# Mutating a minibinder against a Flammeovirga SprT-like protein

Target, an SprT-like domain-containing protein from Flammeovirga: MINWEVAPDELKVTYQDETLRNLFQIHIDRFIEEAQKRDITFRSGKVNIKWGDLEDHVNATTFSNGIIRINLKSIKIKHEHLALQLISHELYHLLCQPPSNYDHRNRDFIAGTSYVTSLMVASSKKEEFPALNELQLWDYYYDEMFLFQSNHDHSEMAYADD

Starting binder: SLRDLSDEQLEALYARYRRKAANAREKAEKNGGRYPALRDLWWAAARFFERKARRVRRVIERRRRARR

The predicted pose of the binder on its target:
Amino acid sequence: MINWEVAPDELKVTYQDETLRNLFQIHIDRFIEEAQKRDITFRSGKVNIKWGDLEDHVNATTFSNGIIRINLKSIKIKHEHLALQLISHELYHLLCQPPSNYDHRNRDFIAGTSYVTSLMVASSKKEEFPALNELQLWDYYYDEMFLFQSNHDHSEMAYADD
Amino acid sequence: SLRDLSDEQLEALYARYRRKAANAREKAEKNGGRYPALRDLWWAAARFFERKARRVRRVIERRRRARR
């Protein structure tokens, strides 16, 4: 049963091993904080972070049962800003989108930069996301993710949805 | 569909869209920073949510008139 009323601070996160916890705990905490700041609720309360034997070009996979599998070979786990984008992207699929519709945003760019306009693009290059100290850009990214995308509106309209 | 929502649900949705628009306007107005394009992106978001709010408001007003 989908429970669209889960408070972000009630999310229970488990990790397959200490390496995954060390890589992602700070970033998952950030995702939770950014959702709390914007009064977002989640559709489920559990996530399990595991390694996955994935194709070389696939950085991670999200399963509707609460498992996110991370590719050990992913270049994104080697850079903090890319790890933040990767896990935010997968958590948004799991916690904020209906399981039947893991939509992606078009690969559009912020004018005058090489940066994409959304964390939810289907594919990206490493230079297309800013370093973590670009505070305004990351504030915009979480506004775009949590406030500007219509997926939160889906959770509010789920009982009336066609 | 908006017509399937209760009056209470419609008022809550209207308020939510109004809040999203206001937040985006505030950030657009306060963005004097390094990335001028972000101001435009926040203003576009504000206008989008204002349109969403107006759509919800029209449904609410239609129901009020139908009760007379």

All structures and binding effects here are computed predictions, not laboratory measurements.

## The binder's loop and helix 2

The starting binder is the first parent. Its L13 has no steady target contact, while loop residue Y35 rests against target T113, E134 and L137 and hydrogen-bonds to E134. How does L13M/Y35K fare?

Result: Predicted binding is much weaker, and the mutant cannot be placed reliably on the target. Losing the tyrosine ring is a plausible cause, though neither mutation is tested alone.

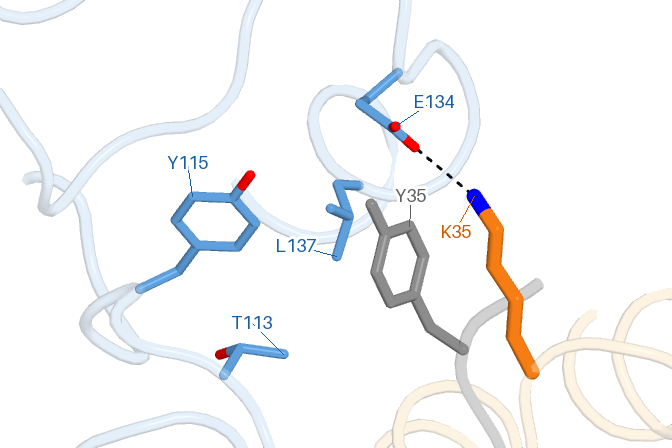
Y35K near target T113, Y115, E134 and L137, with the old side chain gray, the new one orange and target residues blue. Dashes in these pictures mark polar contacts in a single prediction; the text counts only contacts that most of the models share.

On helix 2, L41 lies against target Y140, and F49 against target L147. What does L41N/F49Y do?

Result: The pair is expected to hurt. N41 keeps touching Y140 and hydrogen-bonds to it, while Y49 leaves L147 for a hydrogen bond with target S150. The binder moves, losing contacts that include its A37 with target A111. The new polar bonds may not repay the lost nonpolar packing.

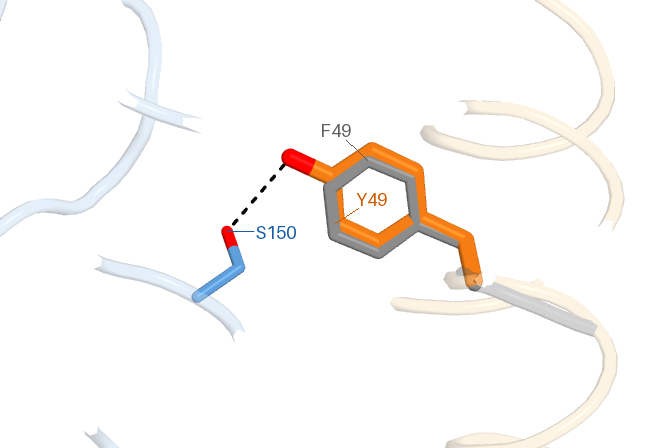
F49Y and target S150, with the old binder overlaid on the new pose.

W42, also on helix 2, packs against target Y140 and hydrogen-bonds to target D143. What happens with W42A?

Result: Predicted binding is about the same, so the parent stays. A42 has no steady contact, but the binder resettles, with its K20 reaching target R38 and D39 and its L41 reaching D143. These gains may offset the missing ring.

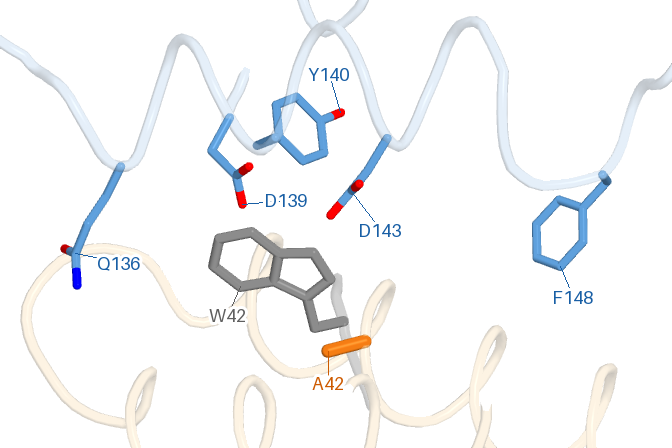
W42A beside target Q136, D139, Y140, D143 and F148.

Y35H puts a smaller ring where tyrosine meets target T113, E134 and L137. How does this mutant compare?

Result: It is a poorer predicted binder. H35 retains only L137, and the binder shifts. Histidine probably lacks the reach to cover this patch and bond to E134.

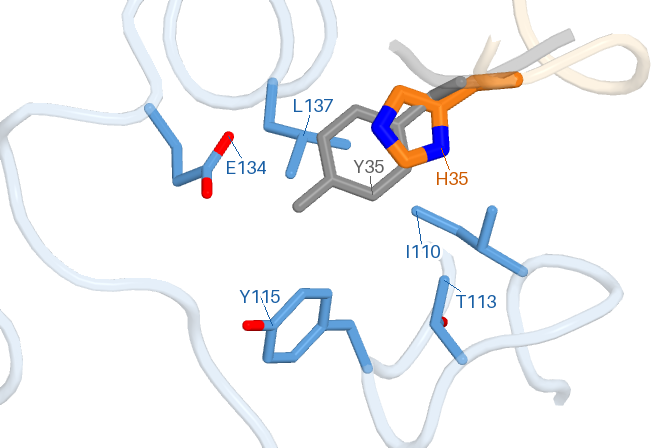
Y35H among target I110, T113, Y115, E134 and L137.

## The binder's N-terminus, loop and helices

S1, at the start of the binder, makes no lasting contact with the target. What is the effect of S1W?

Result: Predicted binding is weaker. W1 only grazes target A160 and the binder changes position, but the contacts do not explain the decline.

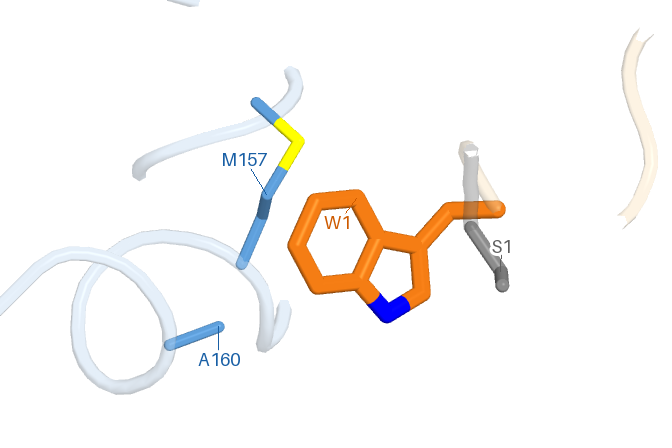
S1W near target M157 and A160, with the old binder superimposed on the new pose.

Loop residue N31 hydrogen-bonds to target Q136. What follows from N31Y?

Result: The mutation is expected to hurt badly, and no dependable bound arrangement emerges. A bulky ring may not fit where the small amide makes its bond.

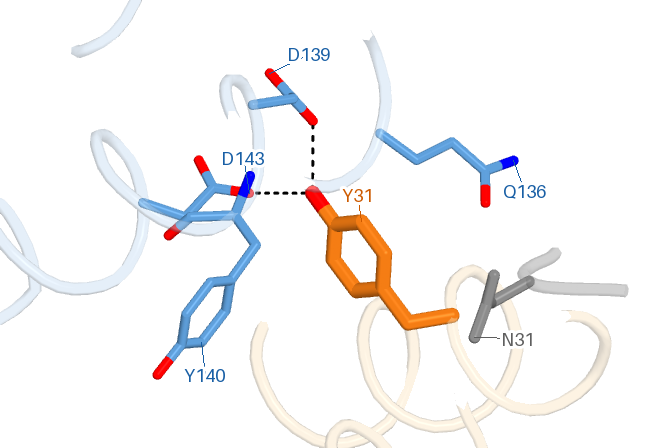
N31Y near target Q136, D139, Y140 and D143.

Y35 covers target T113, E134 and L137, and the binder's L38, on helix 2, nestles against target I110, Q136, L137 and Y140. How does Y35T/L38F perform?

Result: This is a far poorer predicted binder, with no trustworthy placement. Threonine may be too short, phenylalanine too large, or both.

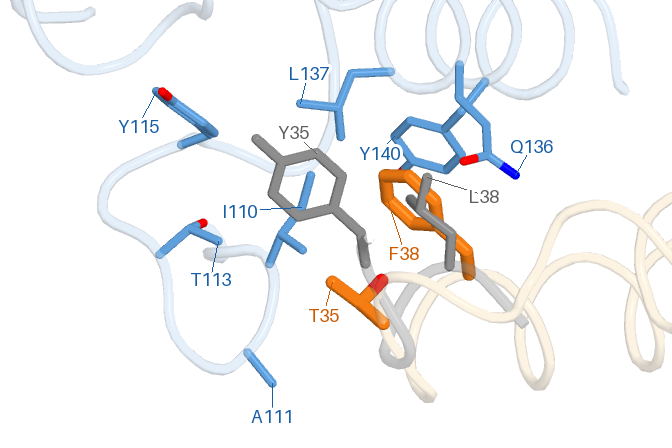
Y35T/L38F amid target I110, A111, T113, Y115, Q136, L137 and Y140.

Q9, on helix 1, has no steady partner on the target. What does Q9S change?

Result: Predicted binding is essentially unchanged, and the mutation is not kept. S9 also stays clear of the target, which likely explains the indifference.

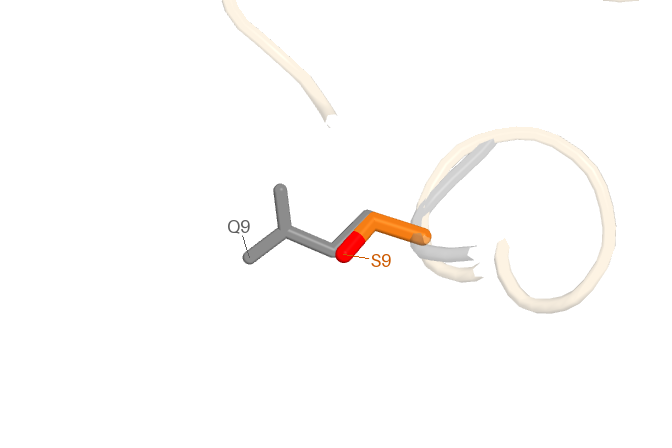
Q9S, with the old binder overlaid on the new pose and no target residue near enough to draw.

W42 contacts target Y140 and D143, whereas K52, further along helix 2, has no regular contact. What is predicted for W42L/K52Y?

Result: Binding is predicted to be much weaker, and the complex is too uncertain to interpret. Since W42A is tolerated, losing tryptophan alone is an unlikely explanation. Leucine's shape, the new tyrosine or their combination could be responsible.

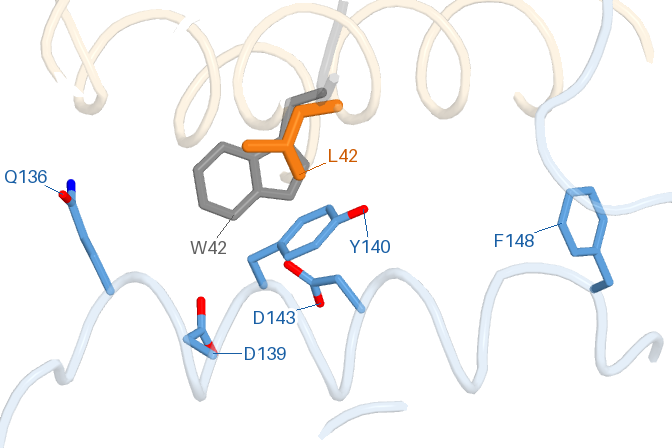
W42L beside target Q136, D139, Y140, D143 and F148.

## The binder's helix 1 and target R38 and D143

K20, on helix 1, leans on target L147, and loop residue R34 forms a salt bridge with target E134. Where does K20Y/R34S leave the design?

Result: Predicted binding holds about level, and the parent stays. Y20 keeps L147 and hydrogen-bonds to the backbone of target R38, while S34 loses touch with the target. Either a gain balances a loss or neither matters much.

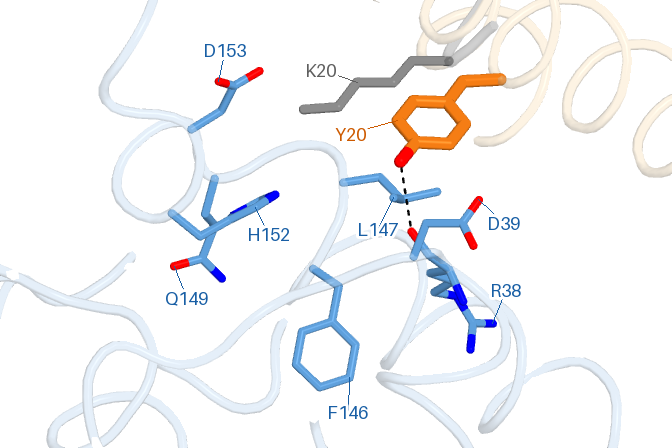
K20Y with nearby target residues, including R38, D39, L147 and D153.

A24, on helix 1, makes no steady contact. What does A24N do?

Result: Predicted binding is stronger, and this mutant becomes the parent. N24 only brushes target D143, but the binder repositions: its K20 trades target L147 for a hydrogen bond to the backbone of target R38, and its F48 meets L147. The benefit may be indirect, although similar contacts also arise in mutants that do not improve.

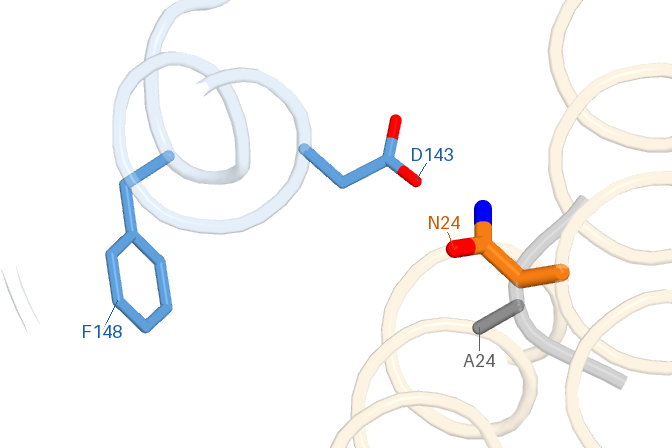
A24N next to target D143 and F148.

The new N24 lightly touches target D143. How does N24D, of nearly the same shape, compare?

Result: It is a much poorer predicted binder. D24 sets a negative charge beside D143, and the binder's L38 loses target Q136. Repulsion is the likely cause, since uncharged alanine and asparagine both fare better here.

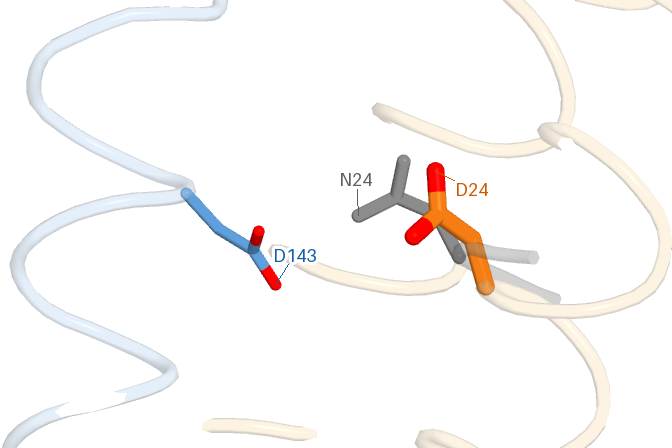
N24D and target D143.

## The binder's N-terminus and its contacts from target E134 to L147

D4, near the binder's N-terminus, has no lasting target contact. What comes of D4H?

Result: Predicted binding hardly changes, so A24N remains the parent. The binder moves, but H4 finds no steady partner either.

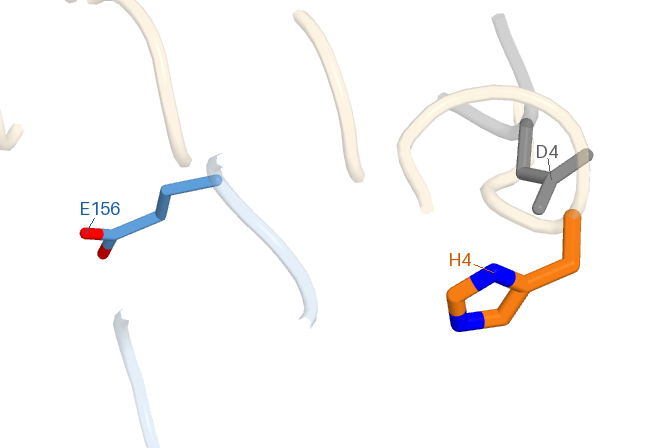
D4H near target E156.

Neighboring R3 also lacks a steady contact, while N31 hydrogen-bonds to target Q136. How does R3E/N31H fare?

Result: Predicted binding is weaker. E3 stays unengaged, and H31 touches Q136 without the hydrogen bond. The binder shifts, and its R34 loses the salt bridge to target E134. As with N31Y, a ring may suit position 31 poorly, though R3E could contribute.

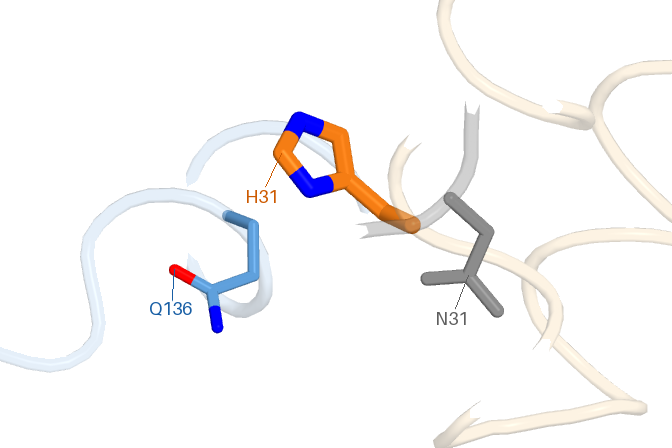
N31H and target Q136.

In the parent, R34 pairs with target E134. What is the effect of R34Y?

Result: It is expected to hurt substantially. Y34 lies against target Q136 instead, and the binder is displaced. The earlier mutant carrying R34S loses the same salt bridge without a net cost, so the ring itself may be part of the problem.

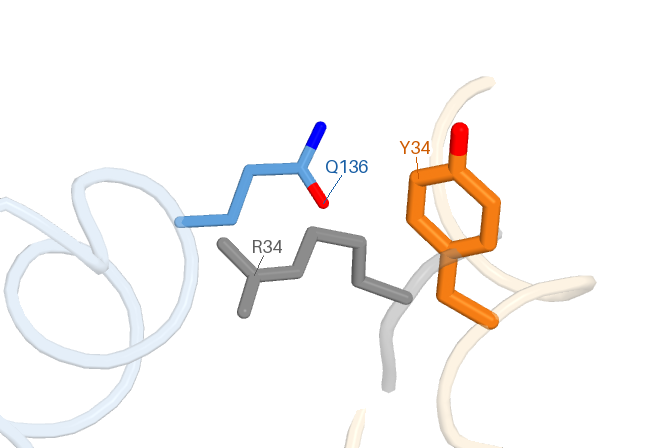
R34Y and target Q136, with the old binder laid over the new pose.

R34 makes that salt bridge, and A45, on helix 2, touches target L147 in the parent. What happens with R34K/A45I?

Result: Predicted binding is far stronger, and this mutant becomes the parent. K34 preserves the bridge to E134, while I45 spans target Y140, D143, E144 and L147. The binder's Y35 also gains target Y115, and its L41 takes over target I110 from L38. Isoleucine plausibly fills space that alanine leaves empty, but the two mutations' shares cannot be separated.

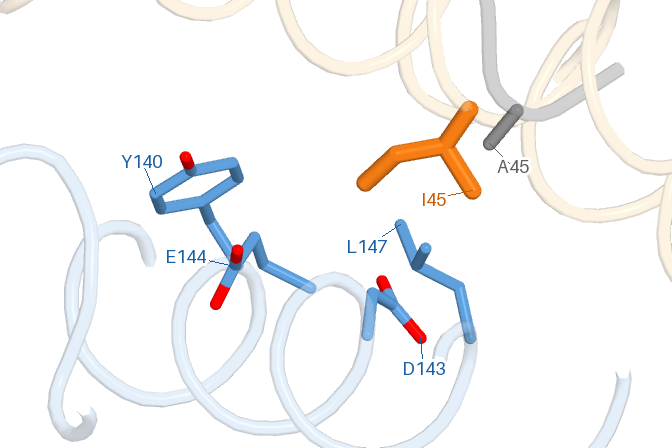
A45I against target Y140, D143, E144 and L147.

Y35 now contacts target T113, Y115, E134 and L137, still hydrogen-bonding to E134, and F49 rests on target L147. How does Y35F/F49H compare?

Result: The mutant is a much poorer predicted binder. F35, lacking the hydroxyl, keeps only L137, and H49 scarcely reaches L147. The hydroxyl may hold the ring in place, and histidine may be too polar for a leucine partner; either could account for the loss.

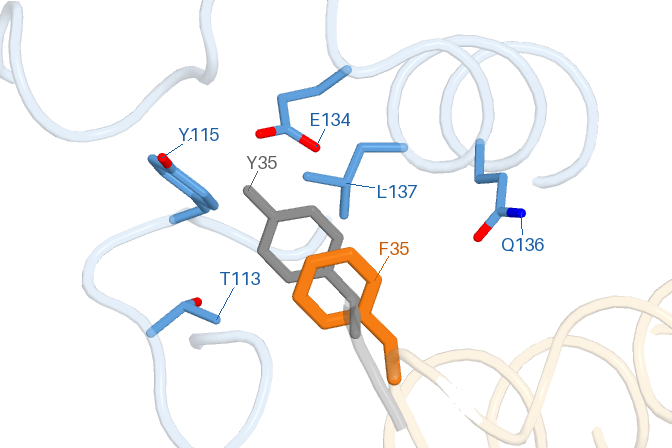
Y35F near target T113, Y115, E134, Q136 and L137.

## What this target wants from a binder

The best design carries A24N/R34K/A45I and is a far better predicted binder than the start, with a confidently modelled interface.

Its sequence: SLRDLSDEQLEALYARYRRKAANNREKAEKNGGKYPALRDLWWAIARFFERKARRVRRVIERRRRARR

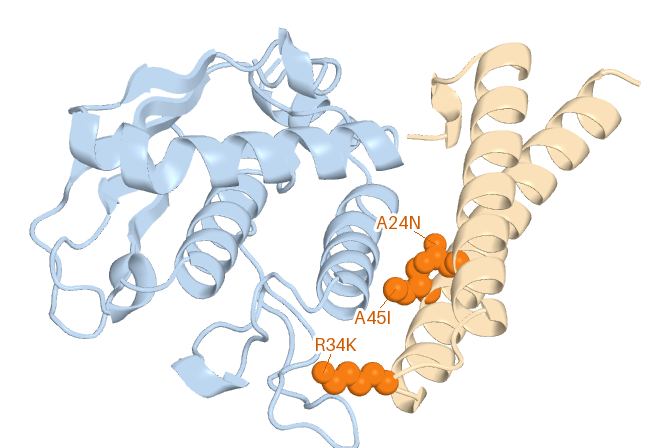
The final complex, with the target pale blue, the binder pale orange and side chains that differ from the start shown as orange spheres.

The predictions favor a nonpolar face on binder helix 2, with L38, L41, I45, F48 and F49 covering target I110, L137, Y140 and L147. Isoleucine at 45, paired with lysine at 34, accompanies the largest gain. W42 touches this surface too, but alanine can replace it in the starting design.

In the binder's loop, they favor tyrosine at 35, where the ring packs and the hydroxyl can reach target E134; every mutant replacing it fares worse. They also favor asparagine at 31 for target Q136, and a positive side chain at 34 for E134, although that salt bridge may be dispensable.

On helix 1, neutral asparagine is preferred at 24. In the final model, binder K27 pairs with target D139 and D143, R16 and R19 engage target D39, and K20 bonds to the backbone of target R38. Of these contacts, only position 20 is probed by mutation.

The predictions argue against a negative charge beside target D143, rings at binder positions 31 and 34 and, less certainly, more polar residues at 41 and 49. Mutations near the binder's N-terminus bring no predicted gain.